Q: The target is the muscle fatty acid-binding protein of Culicoides: MAVWEGKKYKLSDSSNFEEYMKELGVGFLTRKVGNSTYPTVELVKNDDGSFTLNTLSTFKNTSIKFKPGEEFDEETVDGRKVKSVCTFEGENKLVHDQKGDKPTQIVREFKEDEMTAVMTVNNVVCTRTYKLAA

The starting nanobody, numbered sequentially along its chain, is: QVQLVETGGGLVQAGGSLRLSCAASGNISGRLTVGWFRQAPGKQRELVAAILLGGRLEYADSVKGRFTISRDNTKGSVYLQMNSLKPEDTAVYYCAAVYLTESNTLREYWGRGTQVTVSS

The two are predicted to dock like this:
Amino acid sequence: MAVWEGKKYKLSDSSNFEEYMKELGVGFLTRKVGNSTYPTVELVKNDDGSFTLNTLSTFKNTSIKFKPGEEFDEETVDGRKVKSVCTFEGENKLVHDQKGDKPTQIVREFKEDEMTAVMTVNNVVCTRTYKLAA
Amino acid sequence: QVQLVETGGGLVQAGGSLRLSCAASGNISGRLTVGWFRQAPGKQRELVAAILLGGRLEYADSVKGRFTISRDNTKGSVYLQMNSLKPEDTAVYYCAAVYLTESNTLREYWGRGTQVTVSS
């Protein structure tokens, strides 16, 4: 089916993530946690047409569940409580908008061997590259 | 519901030593990282030393070889041993920690600070 189904992608590289977190107002010591964490991401299509995006890390696992185009409540790991919307461009590009005081967008493009997350807040762009792990 | 309290600051002659302590109230089992920061008058707050994920240590270049961060694994207290103090080490020193809450969020807590004054 879709190239990402049944696959897990582990973070291998980050560009500008410190600046992205700083723009979001994430505290200094918390940014140190972020910069030393290498999560694994998995996207799952559920039987009811909804999707679950799992983020697995050494200290905790988190999930968001969504139907494309439908607004949902999200609490981010950095503690922001926002309304969010996820949509697809084709089968393999997931566009995740986090609304709120500092709107952010995370575009995840899934390929067979890697997933690239491009994360934007204001004029700050962060790219995080994940490699196929399982 | 974590409060961090620094003690051990004071006035010391250049070349001297001080040991700062940071006590935490509340449960220390969610604590991911701890660190000491300092802020001199008219300057931005800066990292001095931290114990990061996996137990890795980080020091500011200006204090390497002179300062040592450590922790008491039983009580969860955090220490900063400051040796060979210089007048440029004069600052308010803050303890900080990041915890993972029950709701899977990261929370950063800061102490009120303790003054360190190094006279020449």

A: The structures and the direction of every binding change are computed predictions, unconfirmed by measurement.

Q: What happens with V to A at position 34 and T to I at position 105?

A: Predicted binding is improved, and this design becomes the parent. In CDR3, T105 lay against the target's E75 and G79, whereas I105 meets E75 and V77, a plausible hydrophobic partner. Position 34, in CDR1, only grazes target L29 either way. The binder's T33 and V98 lose contact with target V33. Neither substitution can be credited alone.

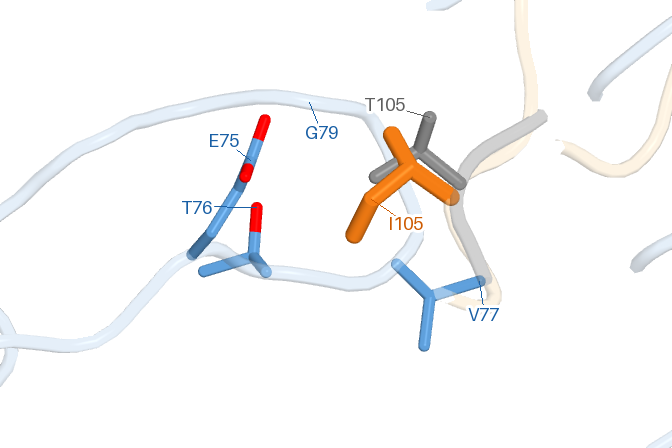
T to I at position 105 beside target E75, V77 and G79, with the old side chain gray, the new one orange and target residues blue. These views use one predicted model apiece and draw its polar contacts as dashes; the text counts only contacts that most of the models share.

Q: And L to F at position 32?

A: Predicted affinity is much lower. L32 in CDR1 rested against F59 in a target loop, but phenylalanine finds no stable partner. CDR3 also loses contacts with target F59, K60 and T30, suggesting that the ring disturbs the neighboring binder loop.

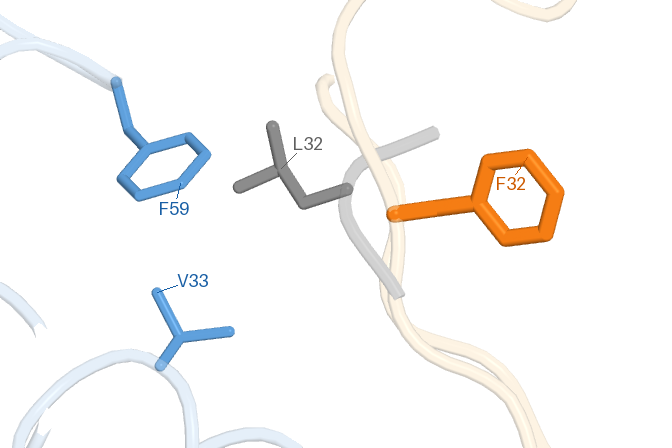
L to F at position 32, with target V33 and F59.

Q: What about L to E at position 100 with R to Y at position 107, both in CDR3?

A: The effect on predicted binding is strongly negative. Leucine nestled against the target's F59 and K60, which glutamate hardly reaches. Tyrosine replaces arginine's salt bridge to target E75 with a hydrogen bond. Either loss could matter.

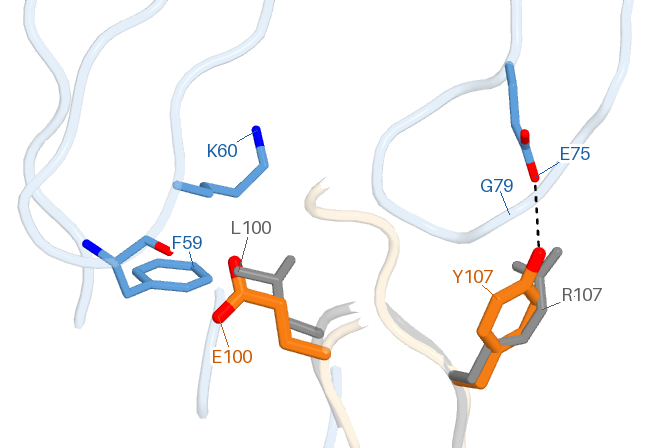
L to E at position 100 and R to Y at position 107, with target F59, K60, E75 and G79.

Q: How do L to F at position 52 and L to I at position 100 fare?

A: The design ranks far lower. F52 in CDR2 still meets target K32, and I100 keeps target F59 and K60. The binder's L53 loses target V33 while its T33 gains target L29. These modest shifts don't explain so large a drop.

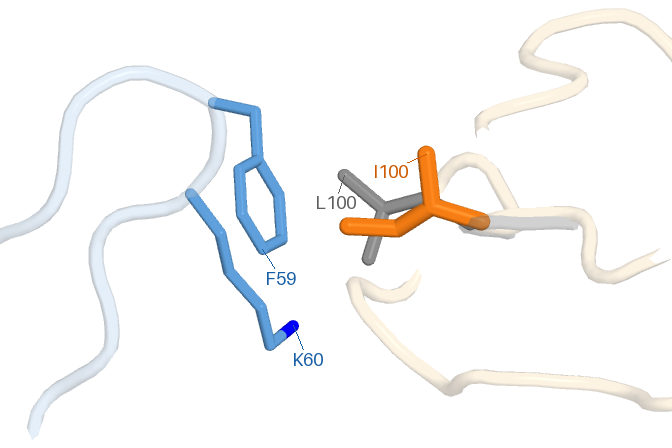
L to I at position 100, with target F59 and K60.

Q: What follows from T to Y at position 33 and L to N at position 53?

A: Predicted binding is greatly reduced. Where threonine made light contact, tyrosine presses against L29, K32 and V33 on the target helix. Asparagine gives up leucine's hold on target V33 and only brushes T58 and F59. Other binder residues gain contacts, but L47, L52 and V98 lose target F28, K32 and T30, respectively. The helix may be seated differently.

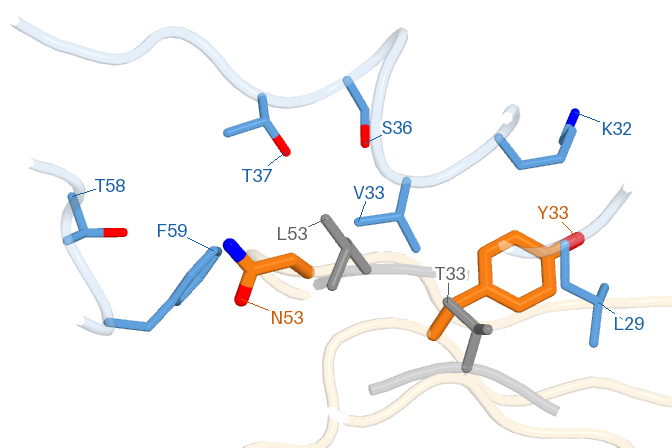
T to Y at position 33 and L to N at position 53, with target L29, K32, V33, T58 and F59.

Q: And A to I at position 34?

A: This one ranks lower. Isoleucine reaches target L29 no better than alanine, and the binder's E108 loses its hydrogen bond to that residue's backbone. The extra bulk may act indirectly, through the nanobody's own packing.

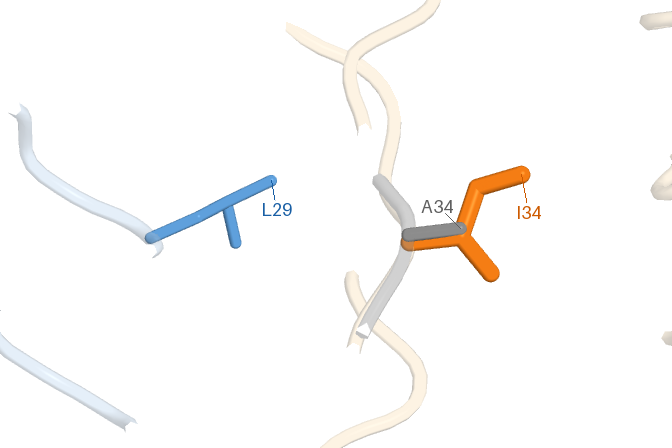
A to I at position 34, with target L29.

Q: What does L to D at position 100 do?

A: Predicted affinity is lower. Aspartate forms a salt bridge with target K60 but gives up leucine's packing against F59 and K60. The charge pair apparently cannot repay the lost nonpolar contact.

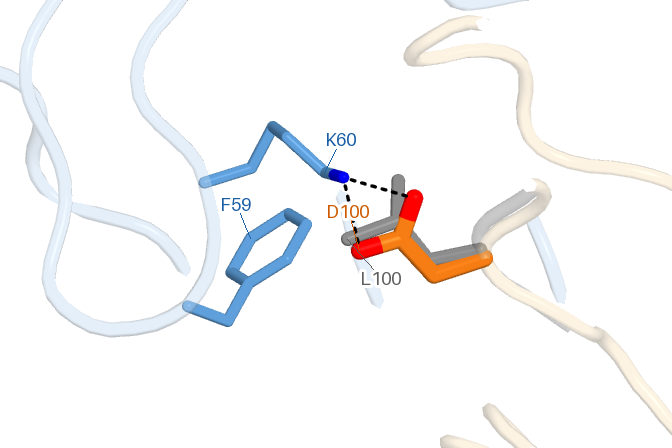
L to D at position 100, with target F59 and K60.

Q: What about G to N at position 35 with A to L at position 97?

A: The predicted effect is strongly negative. N35 in CDR1 comes closer to target L29 than glycine did, while position 97 in CDR3 still only skims it. Despite gains elsewhere, the binder's L47, L52 and V98 again lose target F28, K32 and T30. Added bulk near L29 may displace the helix.

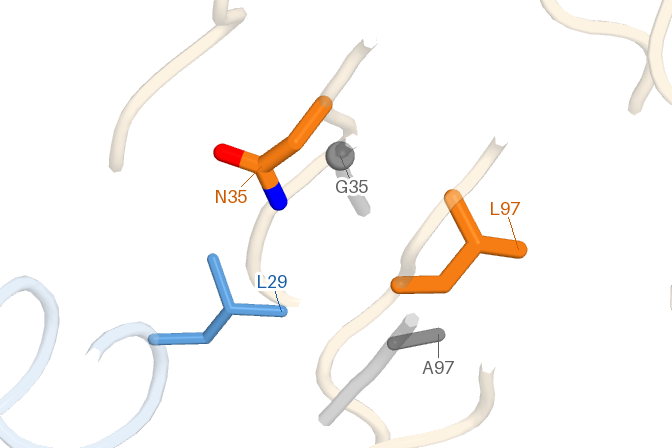
G to N at position 35 and A to L at position 97, with target L29.

Q: And N to V at position 104 with E to H at position 108, both in CDR3?

A: Predicted binding is sharply reduced. Valine keeps target K60 but loses asparagine's contact with T62 and its hydrogen bond to the N61 backbone. Histidine stays against target G27 and L29 but lacks glutamate's hydrogen bonds to T30 and the backbone of L29 and T30. These losses may contribute, though their shares are unknown.

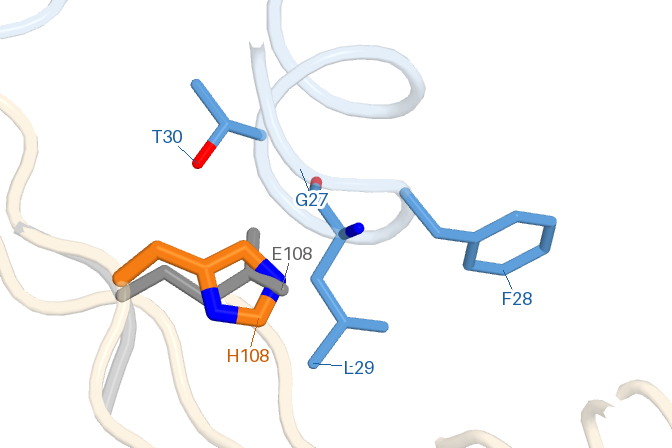
E to H at position 108, with target G27, F28, L29 and T30.

Q: What comes of N to G at position 104?

A: Predicted affinity is higher, making this the new parent. Glycine largely gives up asparagine's contacts with target K60, N61 and T62, and the binder's E108 loses its bond to the L29 backbone. However, the binder's E102 gains a backbone hydrogen bond to target K60, and L106 reaches target V33. Glycine's flexibility may let CDR3 settle better.

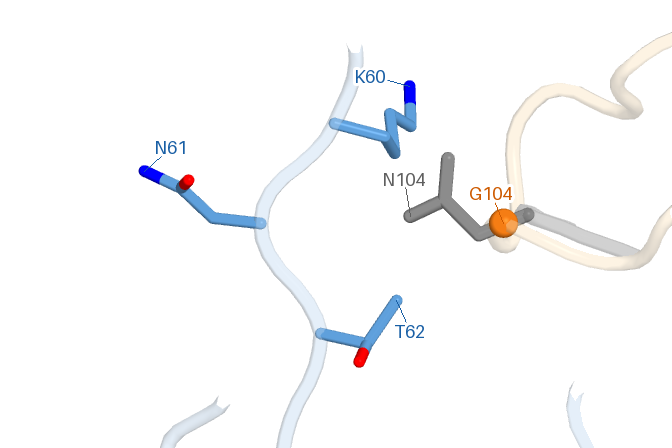
N to G at position 104, with target K60, N61 and T62.

Q: How about L to A at position 52 with L to F at position 100?

A: The pair ranks far lower. Alanine is too short to keep leucine's contact with target K32, while F100 retains target F59 and K60. The binder's L53 slips from target V33 to S36, and its T33 gains helix contacts. A looser CDR2 could be responsible, but so could the larger ring.

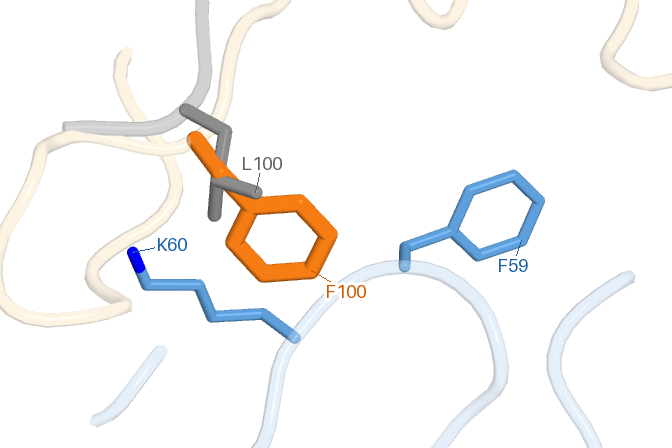
L to F at position 100, with target F59 and K60.

Q: And E to Y at position 108?

A: Predicted binding is essentially unchanged, so the parent stays. Tyrosine loses glutamate's hydrogen bonds to target T30, but lies along G27, L29 and T30 and bonds to the L29 backbone. The binder's T33 gains contact with target L29, while its R56 nears the like-charged target K32. Gains and losses seem to cancel.

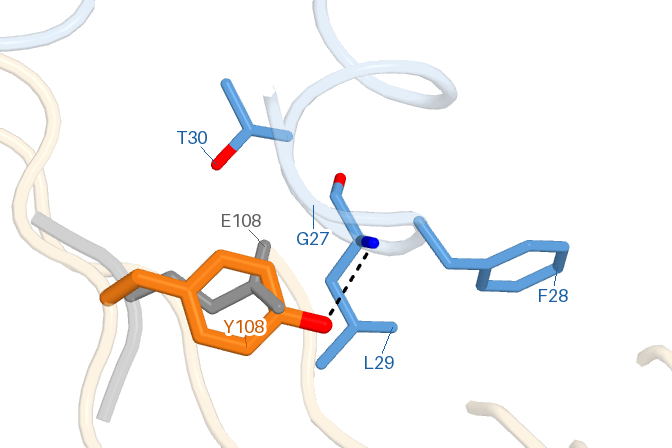
E to Y at position 108, with target G27, F28, L29 and T30.

Q: What does E to D at position 102 change?

A: The design ranks about level, and the substitution is not kept. Both CDR3 residues make a backbone hydrogen bond to target K60, which may explain why side-chain length matters little.

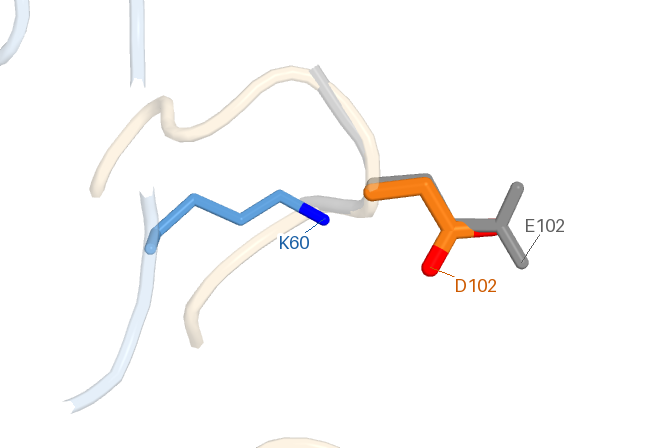
E to D at position 102, with target K60.

Q: What about L to D at position 32 with L to F at position 100?

A: Predicted affinity is far lower. Aspartate loses leucine's light contact with target V33 and F59, while F100 keeps target F59 and K60. A charge beside this nonpolar patch may be costly, but its effect cannot be separated from the ring's.

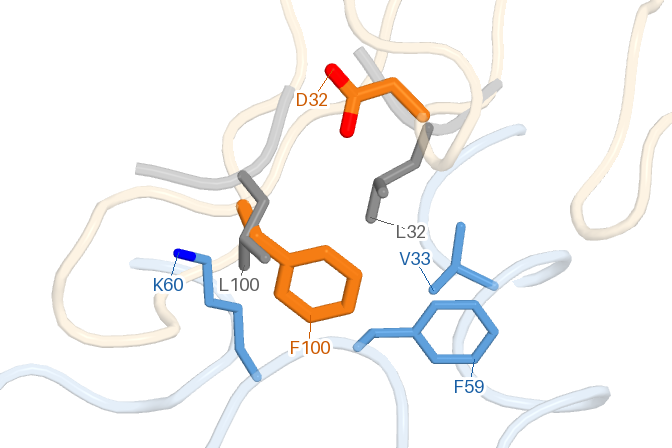
L to D at position 32 and L to F at position 100, with target V33, F59 and K60.

Q: And R to M at position 31 with L to V at position 100?

A: The predicted effect is positive, and both are kept. Position 31 in CDR1 has no lasting target contact either way, and valine preserves leucine's contacts with target F59 and K60. The binder's T33 gains target V33, L106 gains F59, and E108 recovers its bond to the L29 backbone. Valine may allow a closer fit, though methionine could help indirectly.

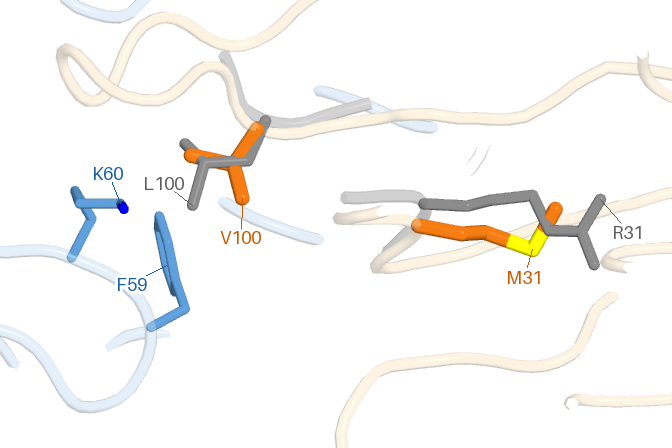
R to M at position 31 and L to V at position 100, with target F59 and K60.

Q: Which design ranks highest overall?

A: The one from that step, which ranks far above the start and has a confidently predicted interface. It carries M31, A34, V100, G104 and I105: QVQLVETGGGLVQAGGSLRLSCAASGNISGMLTAGWFRQAPGKQRELVAAILLGGRLEYADSVKGRFTISRDNTKGSVYLQMNSLKPEDTAVYYCAAVYVTESGILREYWGRGTQVTVSS

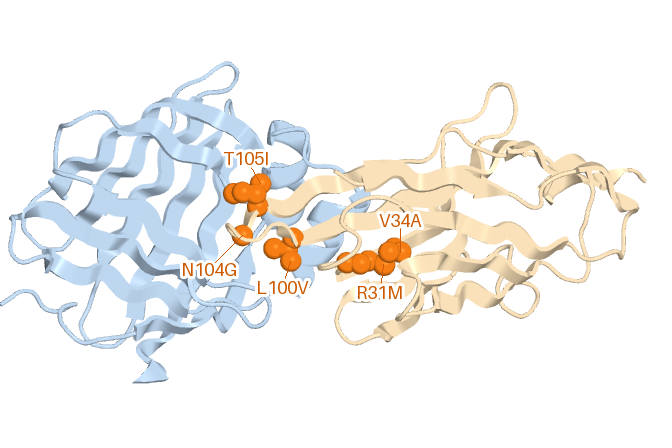
The final complex, with the target pale blue, the binder pale orange and side chains that differ from the start as orange spheres.

Q: What does this target want from a binder?

A: The predictions favor nonpolar coverage of the target helix: binder F37 and L47 against F28, V98 against L29, T30 and V33, L52 against K32, and L53 against V33. They favor aliphatic residues, L32 and V100, at target F59, and I105 and L106 at target V77, with flexible glycine at 104.

Polar contacts complete the modelled interface. Binder E58 pairs with target K32, R107 pairs with target E75, and E108 hydrogen-bonds to the start of the helix, where tyrosine does about as well.

Substitutions to avoid are phenylalanine at 32, isoleucine at 34 and aspartate at 100, each of which reduces predicted binding alone. Added bulk at 33, 35 or 97, changes to the leucines at 52 and 53, and phenylalanine at 100 also look unfavorable, though they appear only in paired substitutions.